A tryptophan on a long loop marked one side of the binding site, across from the edge of a beta strand. The target was a gamma-glutamylcyclotransferase AIG2-like domain-containing protein from Rubrobacteraceae, and its partner was a 70-residue minibinder.

Target: MGTNHPVAATFGMFFYGTLKRGQRNHGYCRGALEVRGATVRGSLYDLPEGYPALVVPENNILTVGTADPVRDAGADLGAGWKKTPAPEAPTVFGELYVFDDAAERLPAIDSLEGFAPGDPTSPYRRVLVPARTDGSTTAAWAYVASETRGRHLPGGRWPA

Starting binder: MKEEYKISVKEVSEEKKDEIAEEAVKALVEKKVVQPIIEKKGDELVFIGPPEAQEQLKRLLEVLLEDLEN

In silico complex, binder last:
Amino acid sequence: MGTNHPVAATFGMFFYGTLKRGQRNHGYCRGALEVRGATVRGSLYDLPEGYPALVVPENNILTVGTADPVRDAGADLGAGWKKTPAPEAPTVFGELYVFDDAAERLPAIDSLEGFAPGDPTSPYRRVLVPARTDGSTTAAWAYVASETRGRHLPGGRWPA
Amino acid sequence: MKEEYKISVKEVSEEKKDEIAEEAVKALVEKKVVQPIIEKKGDELVFIGPPEAQEQLKRLLEVLLEDLEN
Repeated sequence: MGTNHPVAATFGMFFYGTLKRGQRNHGYCRGALEVRGATVRGSLYDLPEGYPALVVPENNILTVGTADPVRDAGADLGAGWKKTPAPEAPTVFGELYVFDDAAERLPAIDSLEGFAPGDPTSPYRRVLVPARTDGSTTAAWAYVASETRGRHLPGGRWPA
Repeated sequence: MKEEYKISVKEVSEEKKDEIAEEAVKALVEKKVVQPIIEKKGDELVFIGPPEAQEQLKRLLEVLLEDLEN
């Protein structure tokens, strides 16, 4: 009873780079139920490799993604969040996608983005953060870099 | 059945409304609400979801708005 969940639990992902409409990896988003313009608090960097990296305030990170995509898409998220207001941070512009196929979607995009779940040395993490759309706020998964490098994009948009 | 829970944020700046919505989303995730959505409609913040999540949100927003008034 308490362990049965509705089929097709949905989850949101925020993309700010090559997965966006018009960008080279957008095909990885096929089958999205919804796509909207969105923002997150953070800083965006243009890397010499030709793709961007996002850094977000640590106190906006609600949880870190795992090797278990069904858990990540469901209500079994960790309780490690602390209520501490984030300092003001710049705005990063991107797109919010809603999917219902976590078992296939998350491992595929994790691999594309270079997130190695469970590896503390992974250079990228998939993290859950607040995301704003026109007129609403929700939580969405985003890929963030562990270190800053590259050219800062003060307007928060890539390509700039 | 989903129901709306609305709370007044009259005389609260747009930036502070966004901060309140972000804090509400964080707290709802911590309380195991999957993909919570807080809508900003004029002078109101609106949560649409199952009744059990709304009760959790009501108590949170009362605390957040009480802190703003001080």

Every binding outcome here was computed from predicted structures, and nothing was measured. Each design was made from, and compared with, the best binder so far, called the working design.

## Design 1: I37N

Ile37, in a binder loop, only grazed target Ser136, Thr137 and Thr138. Predicted binding improved after I37N, and the mutation was kept. Asn37 hydrogen-bonded to Ser136, suggesting that a polar side chain suited this hydroxyl-rich strand better than a hydrocarbon.

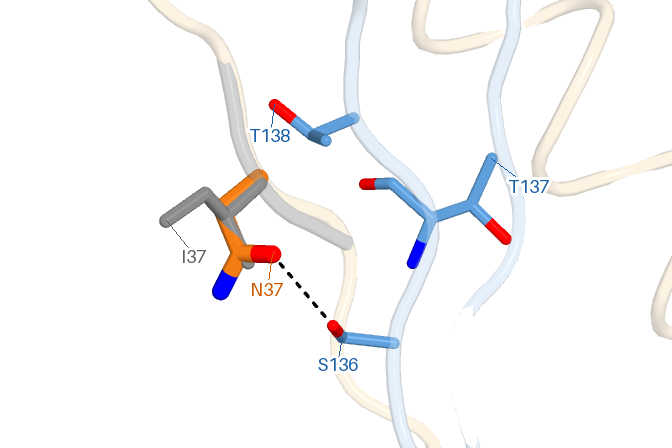
I37N, with the old side chain gray, the new one orange, and target Ser136, Thr137 and Thr138 blue. These views use one predicted model apiece and draw its polar contacts as dashes; the discussion ignores those that don't recur across predictions.

## Design 2: K31I

Lys31, in the binder's first helix, had no lasting contact with the target. Predicted affinity rose with K31I, which joined the working design. Ile31 found no steady partner either, and binder Glu22 stopped packing against target Arg41, so the contacts did not explain the gain.

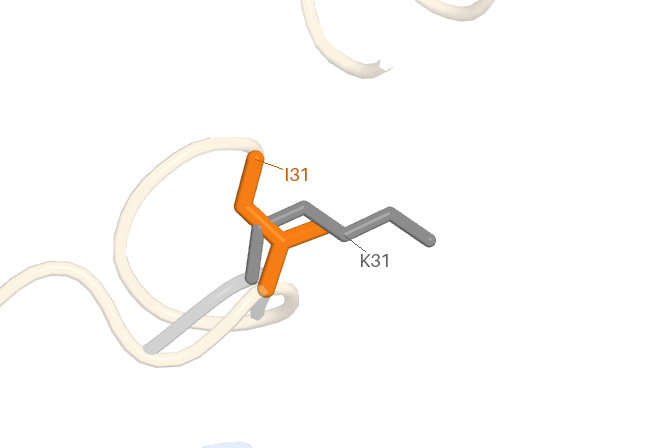
K31I, with no target residue near enough to draw.

## Design 3: E30A and K32G

Glu30, in the binder's first helix, lay against target Gly80 and Trp81 and hydrogen-bonded to their backbone. Binder loop residue Lys32 touched target Ala75 and formed a salt bridge with Asp76. The pair was computed to be beneficial, and both were kept. Ala30 still rested on Trp81, while Gly32 merely brushed Ala75. Smaller residues may have accommodated the target loop more easily, though neither mutation was tested alone.

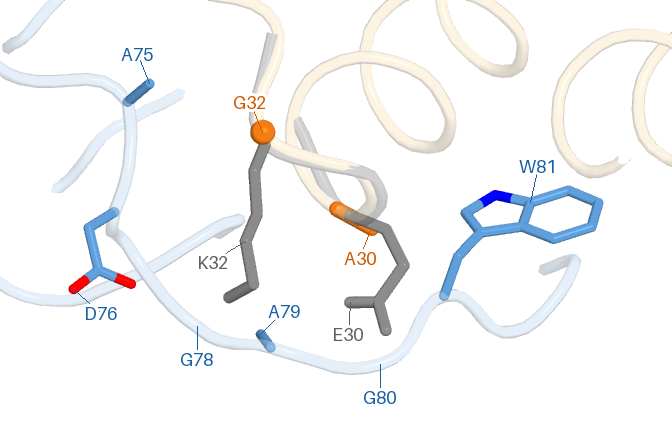
E30A and K32G beside target Ala75, Asp76, Gly80 and Trp81.

## Design 4: V25K

Val25, in the binder's first helix, nestled against target Thr137, Thr138 and Ala139. With V25K, the binder ended up far worse in predicted binding, so valine stayed. The variant could not be placed reliably on the target. A long, charged side chain probably could not fit where compact valine had packed.

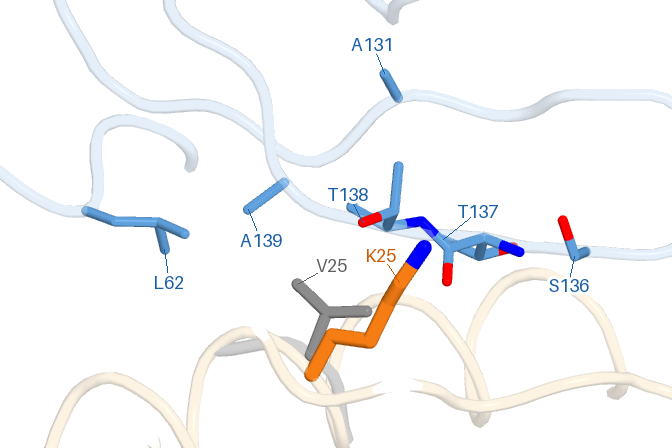
V25K laid onto the earlier pose, near target Leu62, Thr137, Thr138 and Ala139.

## Design 5: A21T and I38Y

Two binder residues met target Thr137: helical Ala21 by packing, and Ile38, in the second strand, by a backbone-to-backbone hydrogen bond. All told, the variant was predicted to bind far more weakly and was dropped. The binder sat differently, with Thr21 lacking a steady contact and Tyr38 touching target Arg24 and bonding to its backbone. Extra bulk at either position may have disrupted the original fit.

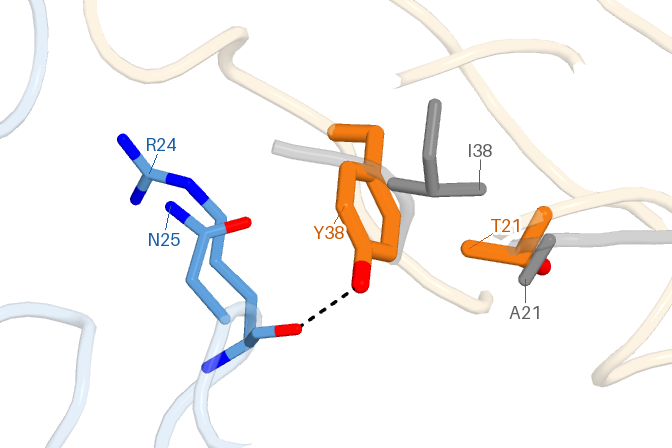
I38Y and A21T, with the old binder laid onto the new pose near target Arg24 and Asn25.

## Design 6: P36F and I38V

Binder loop residue Pro36 touched target Ala139 and made a backbone hydrogen bond to Thr138, while binder Ile38 paired with target Thr137. Modelled binding fell sharply after these mutations, and the pair was discarded. Both backbone bonds survived, but the Ala139 packing vanished. Binder Val25 and Glu39 gained contacts with target Pro130 and Ser136, respectively. Losing proline's rigidity and fit may have outweighed these additions.

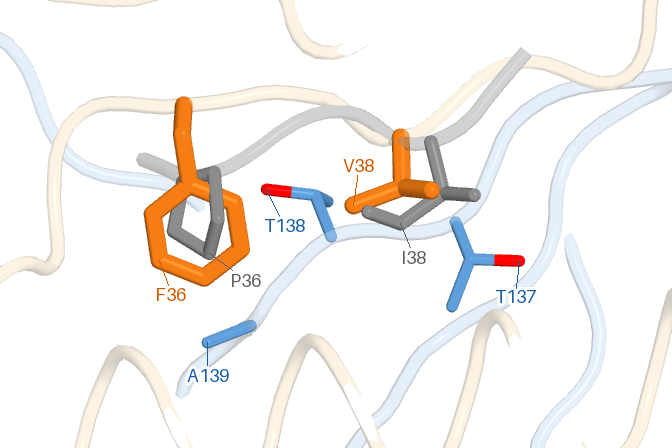
P36F and I38V along target Thr137, Thr138 and Ala139.

## Design 7: K26Q and Q35T

From the binder's first helix, Lys26 hydrogen-bonded to target Asn60, Thr84 and the Asn59 backbone, and lay against Leu62 and Pro130. Binder loop residue Gln35 hydrogen-bonded to target Thr10. Predicted affinity declined steeply, and neither mutation was kept. Gln26 touched only Leu62, and Thr35 only target Phe11. The shorter side chains probably could not reach the former hydrogen-bond partners, though their effects were not separated.

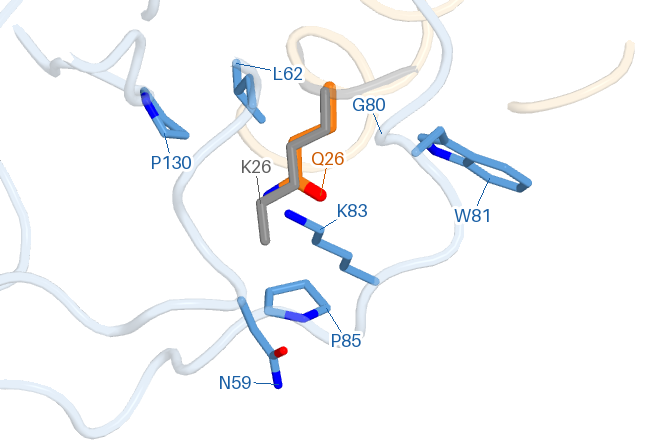
K26Q among target Asn59, Leu62, Trp81 and Pro130.

## Design 8: E22M and E39D

The binder's helical Glu22 touched target Pro130 and formed a salt bridge with Arg132, while its strand residue Glu39 skimmed target Gly135 and Ser136. The computed verdict was detrimental, and the pair was set aside. Met22 retained the Pro130 contact and Asp39 hydrogen-bonded to Ser136, but binder Ala21 lost its packing against target Thr137. The missing salt bridge was a plausible cause.

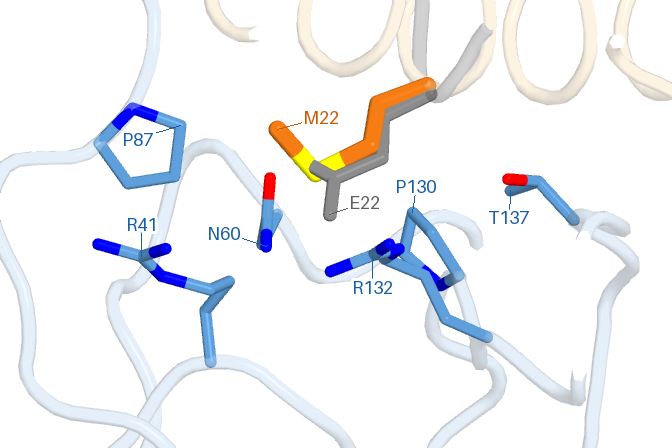
E22M near target Arg41, Pro130 and Arg132.

## Design 9: A21Y and A30M

Binder Ala21 and Ala30 rested on target Thr137 and Trp81, respectively. With both enlarged, the binder was expected to bind worse, so the alanines remained. The pose changed, with Tyr21 bonding to the backbone of target Arg24 and Met30 holding no steady contact. This helix face may have had little room for bulk at one or both positions.

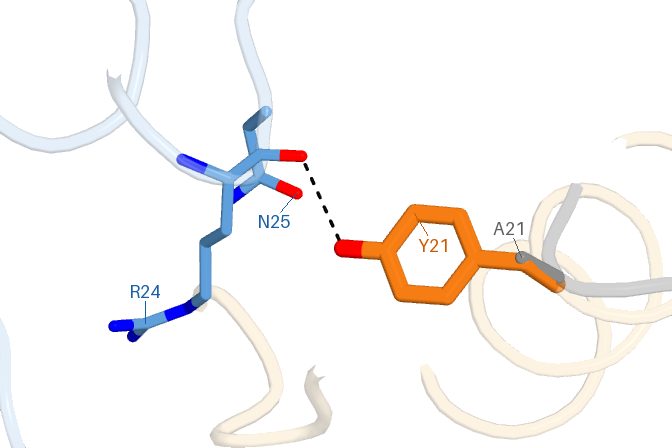
A21Y, with the old binder laid onto the new pose beside target Arg24 and Asn25.

## Design 10: D18W and I38F

Asp18, in the binder's first helix, formed a salt bridge with target Arg132, and binder Ile38 paired with target Thr137. Overall, the variant bound far more weakly in prediction and was rejected. Trp18 lay against target Arg41, Arg132 and Thr137, and Phe38 preserved the backbone bond. Lost charge pairing, aromatic bulk or both could have been responsible.

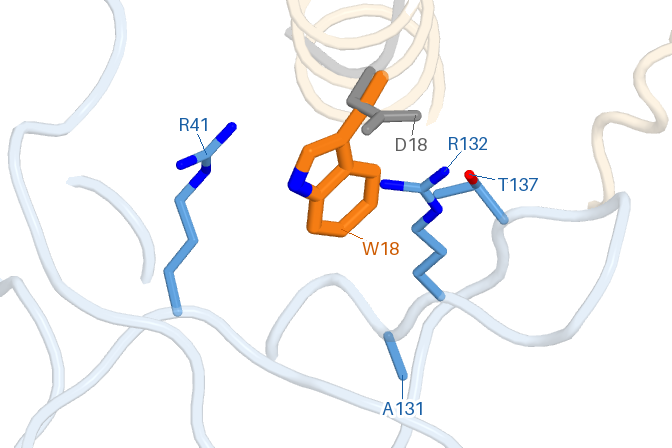
D18W beside target Arg41, Arg132 and Thr137.

## Design 11: K26Y

Binder Lys26, with its hydrogen bonds to target Asn59, Asn60 and Thr84, was now changed alone. Predicted binding was greatly reduced after K26Y, so lysine stayed. Tyr26 contacted target Leu62, Trp81 and Pro85 and bonded to the Lys83 backbone. Aromatic packing apparently could not replace an amino group able to donate several hydrogen bonds.

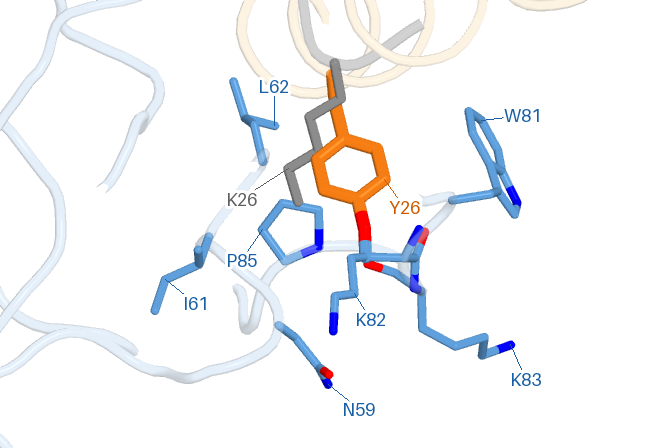
K26Y among target Asn59, Leu62, Trp81, Lys83 and Pro85.

## Design 12: K40L

Lys40, in the binder's second strand, paired backbone to backbone with target Gly135. Computed affinity for K40L stayed near that of the working design, which was retained. Leu40 kept the bond, probably because it required no particular side chain. Elsewhere, binder Leu64 gained contact with target Trp81, while binder Ala21, Pro36 and Asn37 each lost an interaction with the target strand.

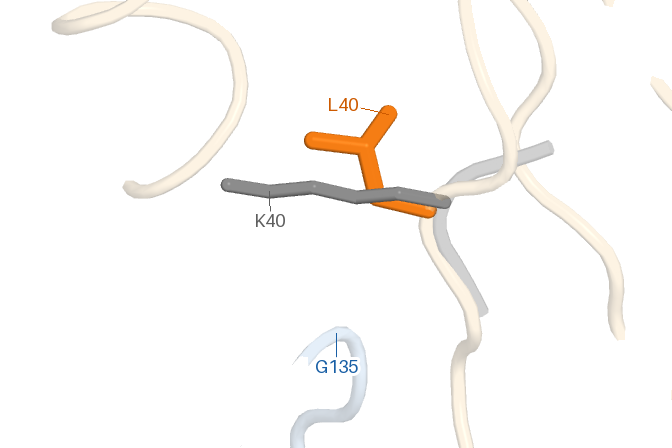
K40L next to target Gly135.

## Design 13: E23A and V29A

In the binder's first helix, Glu23 hydrogen-bonded to target Trp81 and Thr84, and Val29 sat against target Leu62 and Leu128. The pair was predicted to be strongly detrimental and was dropped. Ala23 only grazed Trp81, and Ala29 scarcely reached target Leu62 and Leu77. Binder Ala21 and Asn37 also lost contacts. Removing hydrogen bonds, hydrophobic packing or both probably loosened the interface.

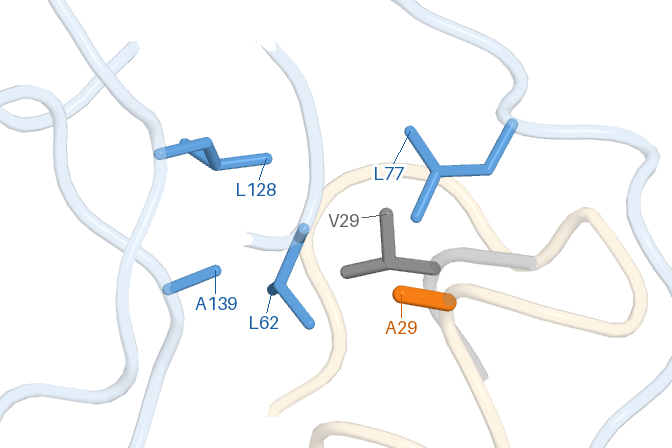
V29A near target Leu62, Leu77, Leu128 and Ala139.

## Design 14: I38V and E39D

Binder Ile38 paired with the backbone of target Thr137, while binder Glu39 lightly touched target Gly135 and Ser136. With these mutations, the binder ended up with better predicted binding, and both were kept. Val38 and Asp39 made essentially the same contacts, leaving the gain unexplained. Their success together suggested that P36F and E22M had been the liabilities in designs 6 and 8.

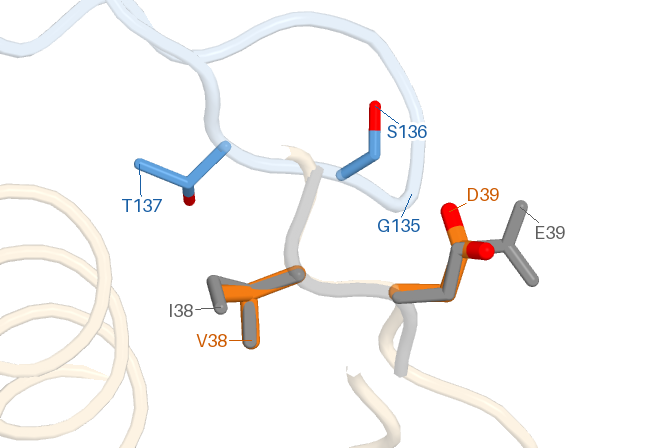
I38V and E39D along target Gly135, Ser136 and Thr137.

## Design 15: K40R

Binder Lys40 still held its backbone bond to target Gly135. On balance, K40R was predicted to bind about as well and was not adopted. Arg40 kept the bond and added packing against Gly135, again suggesting that the backbone mattered more than the side chain here.

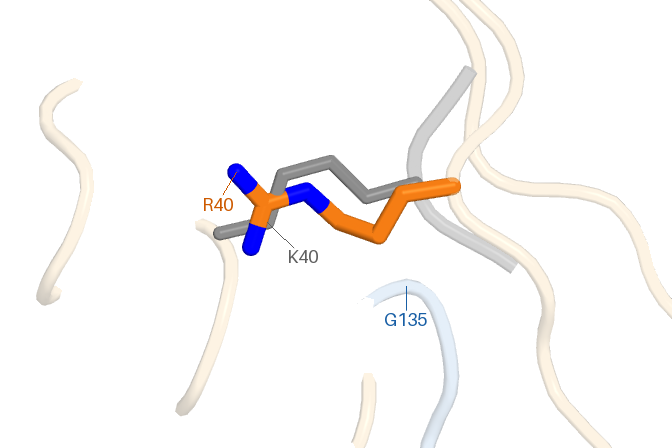
K40R next to target Gly135.

## Design 16: N37D

In the working design, binder Asn37 now only brushed target Ser136, Thr137 and Thr138. Modelled binding was essentially unchanged after N37D, so asparagine stayed. Asp37 hydrogen-bonded to Ser136, suggesting that either small polar residue suited the position and that the bond itself added little.

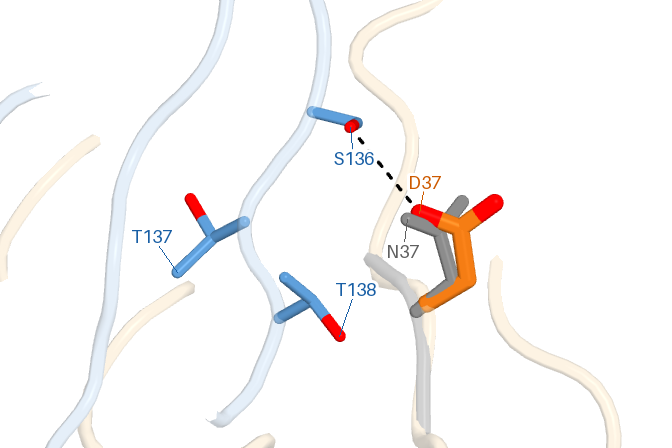
N37D beside target Ser136, Thr137 and Thr138.

## What the predictions favored

Design 14 was the best overall, carrying E30A, K31I, K32G, I37N, I38V and E39D. It had a confidently modelled interface and was predicted to bind far better than the starting binder.

Final binder: MKEEYKISVKEVSEEKKDEIAEEAVKALVAIGVVQPNVDKKGDELVFIGPPEAQEQLKRLLEVLLEDLEN

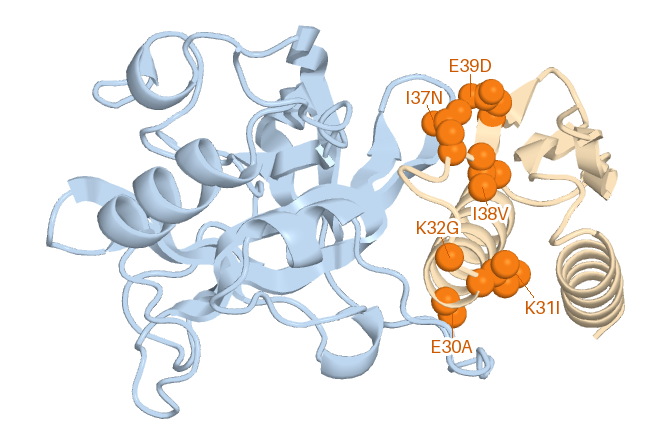
The final complex, with the target pale blue, the binder pale orange and the side chains changed from the start as orange spheres.

The predictions favored a binder helix combining polar anchors with compact hydrophobic residues. Acidic Asp18 and Glu22 faced target Arg132, with Glu22 also reaching target Arg41. Binder Lys26 bonded to target Asn59, Asn60 and Thr84, and binder Glu23 to target Trp81 and Thr84. Binder Val25 fitted against the target strand, and Val29 against target Leu62 and Leu128. The target's Trp81 was cradled by binder Ala27, Ala30, Leu60 and Val63.

Alongside the helix, binder Pro36, Val38 and Lys40 made backbone bonds to target Thr138, Thr137 and Gly135, respectively. A small polar residue was favored at binder position 37, while position 40 tolerated leucine or arginine. The clearest changes to avoid were lysine at 25 and tyrosine at 26. Paired mutations also argued, less directly, against enlarging Ala21, placing aromatics at 36 or 38, trimming Val29, or removing the acids at 18, 22 and 23.